The starting design is a 70-residue minibinder whose three helices lie against a CesD/SycD/LcrH family type III secretion system chaperone from a Parachlamydiaceae bacterium. Every structure and binding outcome here is computed, and none has been checked by experiment.

Target: MDVIENYEIKLDELKKHFDSNDWETLSKEPNGIQQMLGISDAALERFYTIGCKLLEERRWEDARDVFRFLTLLNPFVHNFWMGLGIGEQTSGNYEQAGIAYVMGEATDPDDPVVHANAYQCYLALGDTVLAERSFKRALKSCERCGNEELRENLINYKANMAK

Starting binder: DKKRLAILLVAIILFDPDSEEAKRAAKKLMRVLKENEGDDEDALDGITEAFYRFYGDDDDDDEFRRFLRR

The binder's first helix sets Ile7, Leu8, Ile12 and Phe15 against a hydrophobic surface that includes the target's Trp23, Leu72, Phe76 and Met103. Helix 2 flanks the target's Phe18 and Trp23, while helix 3 forms salt bridges with the target's Asp127 and Arg133. Below, residues belong to the binder unless marked as the target's.

## Leu5Ile, Leu14Phe, Glu21His

Are Leu5Ile, Leu14Phe and Glu21His together neutral for predicted binding? Yes, roughly neutral, so the starting sequence remains the working design. Phe14 adds packing against the target's Arg68, Trp81 and Leu84, but Ile5 loses touch with the target's Trp23 and Ser27. The gains and losses may cancel.

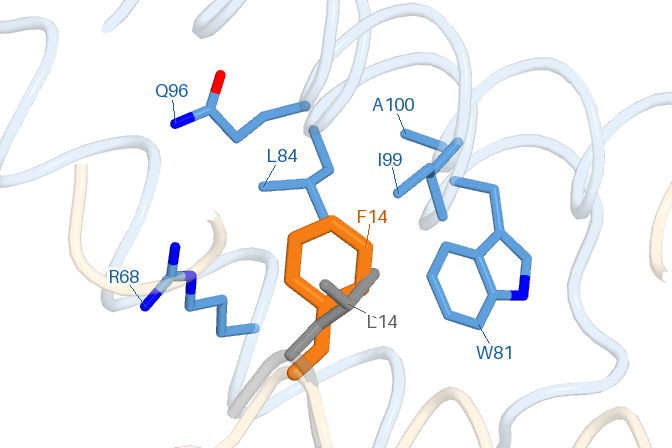
Leu14Phe, with the old side chain gray, the new one orange, and target residues including Arg68, Trp81 and Leu84 blue. These views use one predicted model apiece and draw its polar contacts as dashes; only those that persist from model to model count as bonds in the text.

## Leu8Met, Ala11Leu, Leu14Ser

Do Leu8Met, Ala11Leu and Leu14Ser make the binder less effective in the model? Yes, far less, with no reliable placement on the target. All three sit on helix 1's binding face. Leucine may crowd the spot where Ala11 meets the target's Trp81, while serine offers little to the target's Ile99.

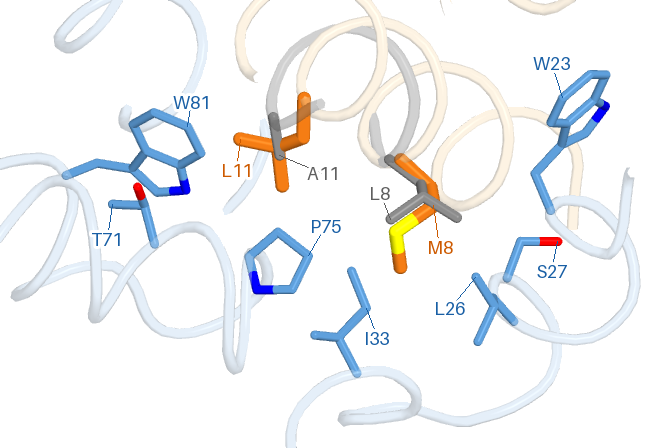
Leu8Met and Ala11Leu beside the target's Trp23, Ile33 and Trp81.

## Val10Phe, Pro17Gln, Ile47Ala

Would the Val10Phe, Pro17Gln, Ile47Ala mutant bind less well than the working design? Yes, much less well by prediction, and its position is uncertain. Val10 and Ile47 both rest on the target's Met103, so enlarging one and shrinking the other may spoil the fit. Losing proline could also loosen the loop.

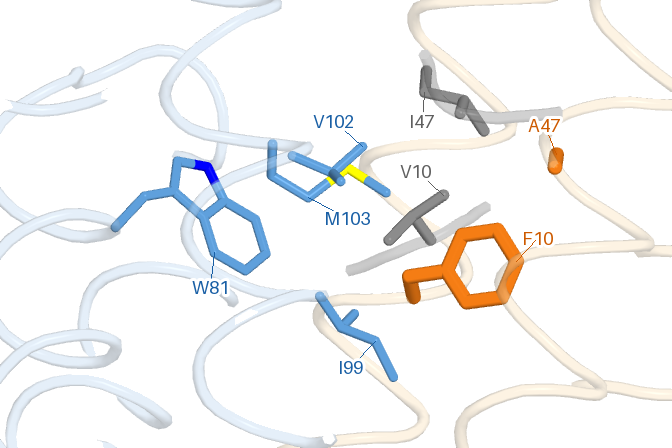
Val10Phe and Ile47Ala near the target's Ile99, Val102 and Met103.

## Lys3Glu, Phe15Tyr

Do Lys3Glu and Phe15Tyr leave predicted binding unchanged? No, they improve it, and both enter the working design. Tyr15 keeps the ring's packing against the target's Leu11, Arg68, Phe69 and Leu72, and its hydroxyl adds a hydrogen bond to the target's Ile9 backbone. Position 3 only grazes the target either way, making tyrosine the likelier contributor.

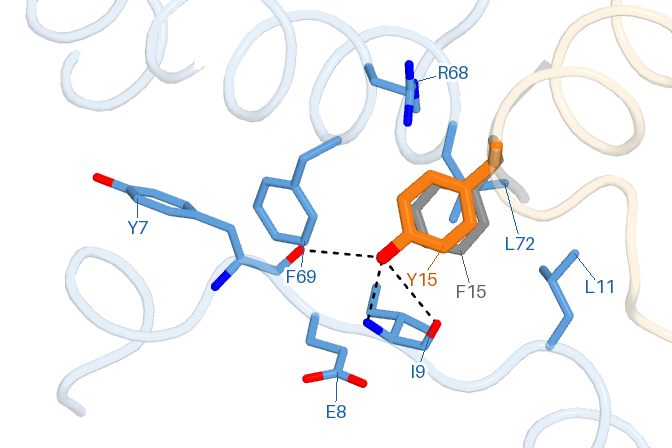
Phe15Tyr among the target's Ile9, Leu11, Arg68 and Leu72.

## Leu5Phe, Tyr15Thr, Phe54Tyr

Do Leu5Phe, Tyr15Thr and Phe54Tyr weaken modelled binding? Yes, severely, and no convincing complex emerges. Threonine is probably too short to replace Tyr15's packing or its hydrogen bond, though the other two changes also alter interface residues.

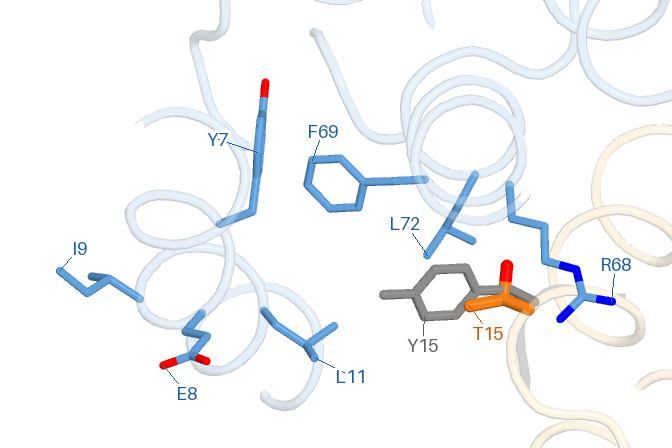
Tyr15Thr with the target's Ile9, Leu11 and Phe69.

## Arg4Gln, Asp16Met, Glu21Trp

Would a mutant with Arg4Gln, Asp16Met and Glu21Trp be expected to bind less well? Yes, far less well, with no dependable pose. In the working design, Arg4 hydrogen-bonds to the backbone of the target's Ser27 and Glu29. The shorter glutamine may not span both, and tryptophan may be too bulky at position 21.

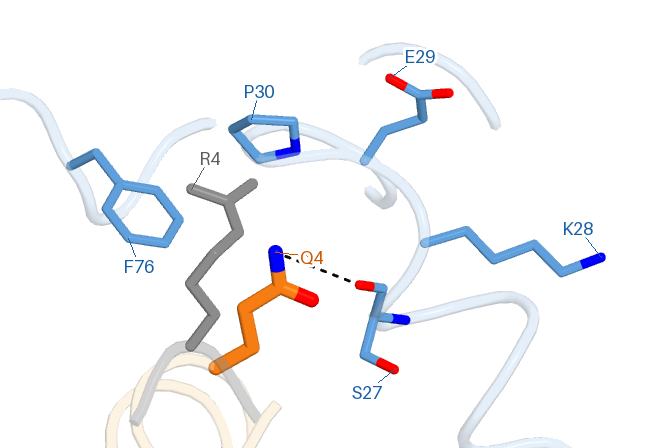
Arg4Gln near the target's Ser27, Glu29 and Phe76.

## Val10Met, Asp42Glu

Is the pair Val10Met and Asp42Glu neutral as far as computed binding goes? No, it is highly beneficial, and both changes are kept. Met10 lies against the target's Met103, as valine did, and Glu42 just reaches the target's Arg137. A flexible methionine may fit more snugly, but these modest contact differences don't explain so large a gain.

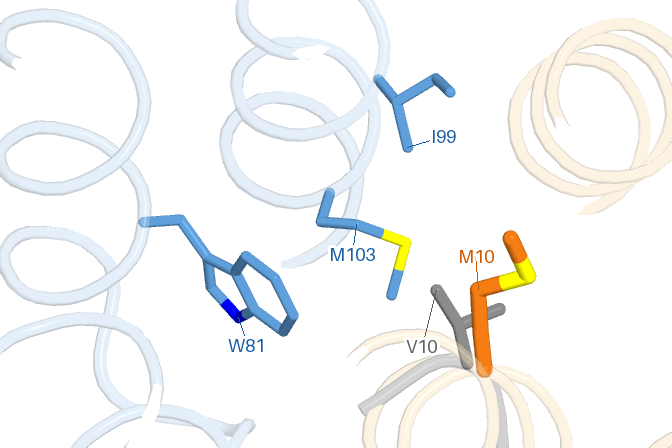
Val10Met beside the target's Trp81, Ile99 and Met103.

## Leu8Phe, Glu49Lys, Phe54Lys

Do Leu8Phe, Glu49Lys and Phe54Lys render the binder less effective? Yes, predicted binding falls, and the mutant is dropped. Phe8 adds contacts with the target's Ile33 and Phe76, and Lys54 still meets the target's Ile99. Lys49, however, puts a positive charge near the target's Arg133, and that repulsion may outweigh the extra packing.

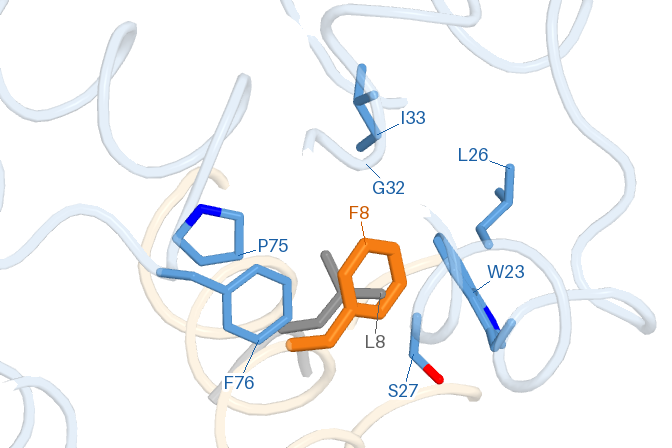
Leu8Phe among the target's Trp23, Leu26, Ile33 and Phe76.

## Asp1Lys, Ser19Val, Glu49Gln

Would the Asp1Lys, Ser19Val, Glu49Gln mutant trail the working design in predicted binding? Yes, by a long way, and its docking is unresolved. Ser19 lies against the target's Leu11, and a branched valine may suit that loop poorly. The other two positions make little contact, so the cause is unclear.

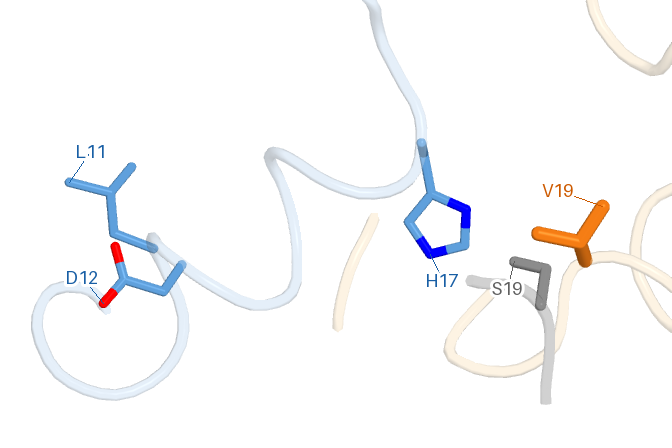
Ser19Val near the target's Leu11, Asp12 and His17.

## Glu42Asn, Ile47Arg, Ala50Ser

Are Glu42Asn, Ile47Arg and Ala50Ser neutral in the model? No, they are very detrimental, leaving no trustworthy pose. Ile47 touches the target's Ala106, and Ala50 the target's Ile99 and Val102. Charged or polar replacements probably pay a price for shedding water against this nonpolar patch.

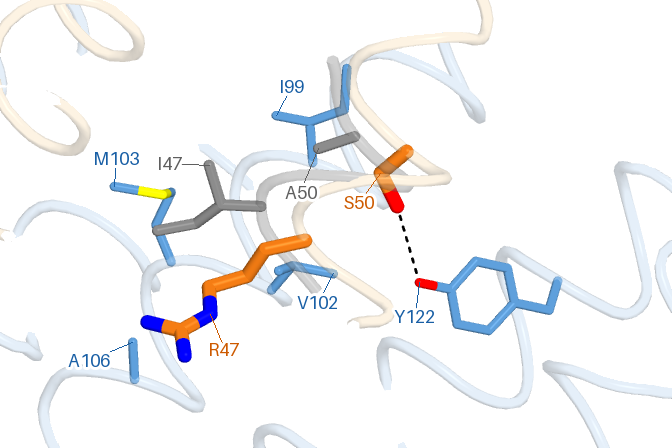
Ile47Arg and Ala50Ser with the target's Ile99, Val102 and Ala106.

## Ala22Asp, Lys28His

Do Ala22Asp and Lys28His reduce expected binding? Yes, sharply, and the binder cannot be placed with confidence. Histidine may fail to reproduce Lys28's packing along the target's Trp23, while Asp22 would bring a charge near the target's hydrophobic Leu11.

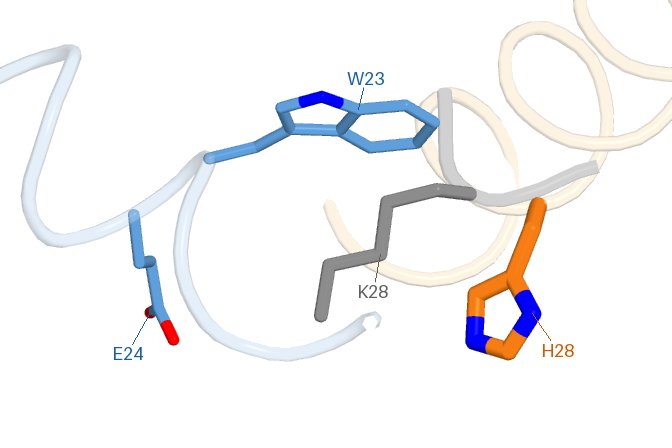
Lys28His, laid onto the earlier design's pose, beside the target's Trp23 and Glu24.

## Ile7Lys, Glu21Trp

Would the Ile7Lys, Glu21Trp mutant bind less well? Yes, the prediction is far worse, with no well-defined complex. Ile7 nestles among the target's Pro75, Phe76, Met103 and Ala106, an unlikely home for a charge. Glu21Trp also appeared in an earlier losing mutant and may share the blame.

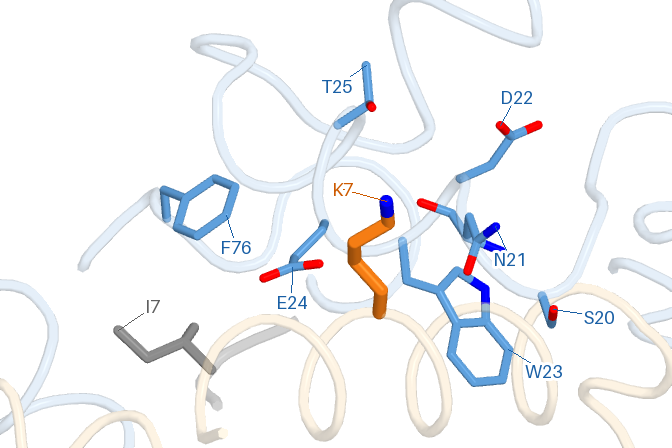
Ile7Lys, laid onto the earlier design's pose, with the target's Trp23, Glu24 and Phe76.

## Ile7Ala, Leu9Val, Ala25Asn

Is combining Ile7Ala, Leu9Val and Ala25Asn neutral for predicted binding? No, it is strongly detrimental, and the pose becomes uncertain. Leu9 and Ala25 both contact the target's Trp23. Shortening one and making the other polar, while also trimming Ile7, probably removes too much hydrophobic packing.

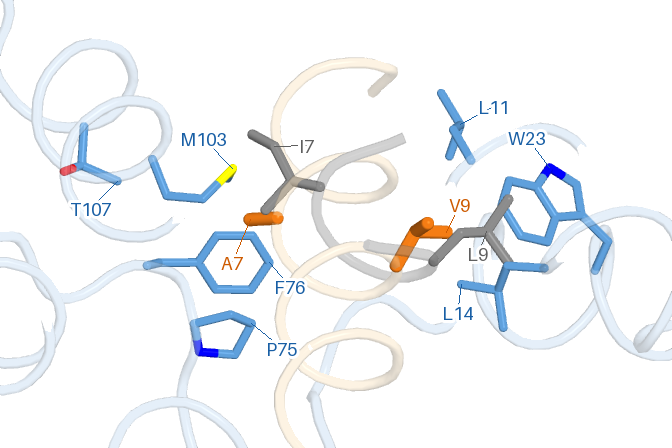
Ile7Ala and Leu9Val with the target's Trp23, Phe76 and Met103.

## Glu3Leu, Glu21Ile, Leu33Phe

Do Glu3Leu, Glu21Ile and Leu33Phe make the binder less effective? No, it is predicted to be more effective, and all three carry forward. Where Glu21 touched the target's Leu11 and Trp23, Ile21 meets the target's Leu11, Lys15 and Phe18, and its backbone hydrogen-bonds to the target's Asp12. Leu3 and Phe33 make little or no contact, so a compact hydrophobic residue at 21 seems the best explanation.

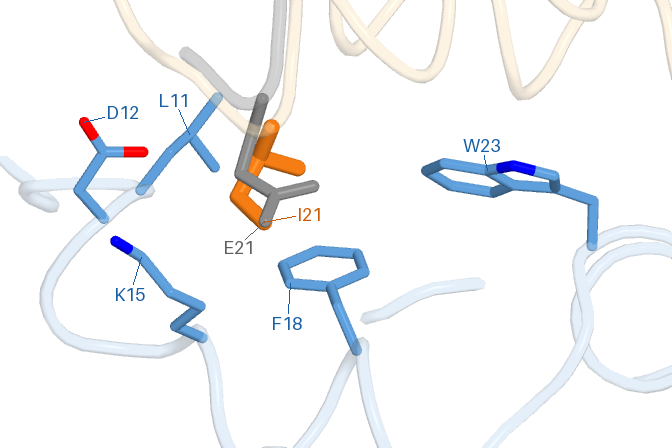
Glu21Ile among the target's Leu11, Asp12, Lys15 and Phe18.

## Leu8Phe, Asp39Ser, Phe54Lys

Would the Leu8Phe, Asp39Ser, Phe54Lys mutant bind less well than the working design? No, it is expected to bind better, and it takes over. Phe8 keeps leucine's contacts with the target's Leu26 and Ser27 and adds the target's Trp23 and Ile33. Lys54 stays on the target's Ile99, and Ser39 makes no lasting contact. Leu8Phe and Phe54Lys lost earlier alongside Glu49Lys, which points to Lys49 as the problem then, although the surrounding sequence also differs.

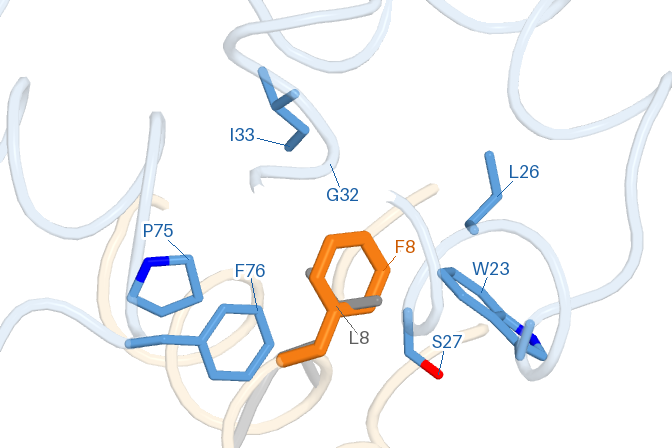
Leu8Phe beside the target's Trp23, Leu26, Ser27 and Ile33.

## Phe8Gln, Leu9Phe, Tyr15Trp

Are Phe8Gln, Leu9Phe and Tyr15Trp neutral for modelled binding? No, they are highly detrimental. Phe9 still meets the target's Trp23, but Gln8 gives up the ring's contacts and touches only the target's Pro75. Trp15 loses the hydrogen bond to the target's Ile9. Both losses plausibly matter.

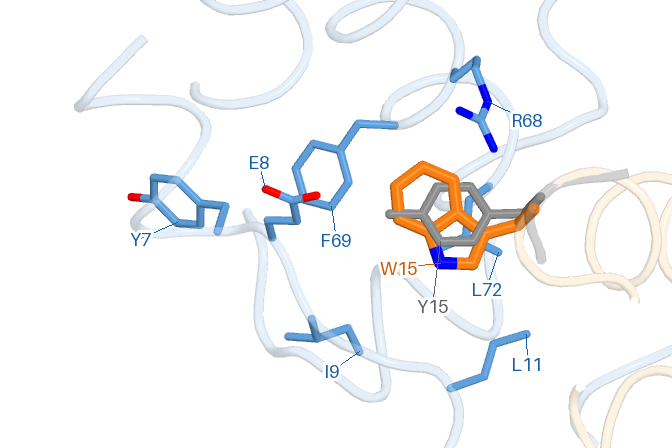
Tyr15Trp among the target's Ile9, Leu11, Arg68 and Phe69.

## Lys28Glu, Asp45Ile

Do Lys28Glu and Asp45Ile impair predicted binding? Yes, greatly, and no credible pose remains. Lys28 forms a salt bridge with the target's Glu24, which glutamate would probably repel. Asp45 has no consistent target contact, though its replacement cannot be ruled out as a cause.

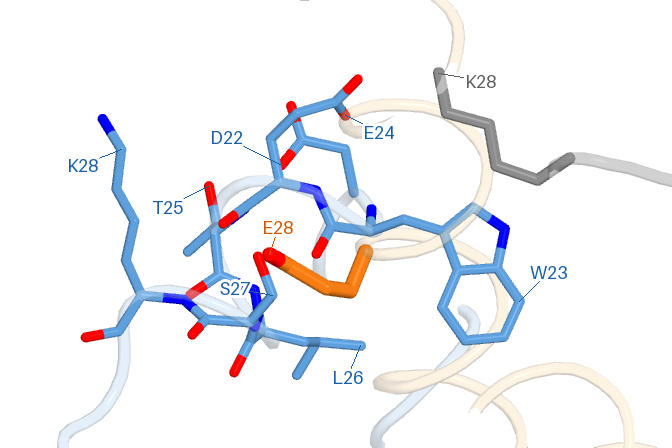
Lys28Glu, laid onto the earlier design's pose, near the target's Trp23 and Glu24.

## What this target wants

The best design overall is the one that added Leu8Phe, Asp39Ser and Phe54Lys. It also carries Lys3Leu, Val10Met, Phe15Tyr, Glu21Ile, Leu33Phe and Asp42Glu relative to the start. Its interface is confidently modelled, and its predicted binding is far better than the starting design's.

Final binder: DKLRLAIFLMAIILYDPDSEIAKRAAKKLMRVFKENEGSDEEALDGITEAFYRKYGDDDDDDEFRRFLRR

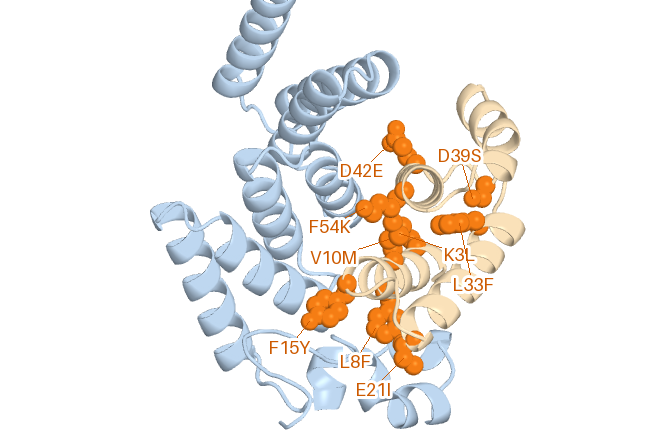
The final complex, with the target pale blue, the binder pale orange, and side chains that differ from the start as orange spheres.

The predictions favor a hydrophobic face on helix 1: isoleucine at 7 by the target's Phe76, phenylalanine at 8 by the target's Trp23, methionine at 10 on the target's Met103, and probably a small residue at 11. Arg4 and Tyr15 fasten the ends of this face with hydrogen bonds to the target's backbone.

On helix 2, they favor isoleucine at 21 and a lysine at 28 that pairs with the target's Glu24. On helix 3, they favor nonpolar residues at 47 and 50, bordered by Glu42, Glu49 and Arg53, which pair with the target's Arg137, Arg133 and Asp127 respectively.

They disfavor mutants that shrink the hydrophobic anchors, put polar groups at 7, 8 or 47, replace Tyr15, place tryptophan at 21, or reverse the charge at 28 or 49. Because every change was tried alongside others, each single-position preference remains an inference.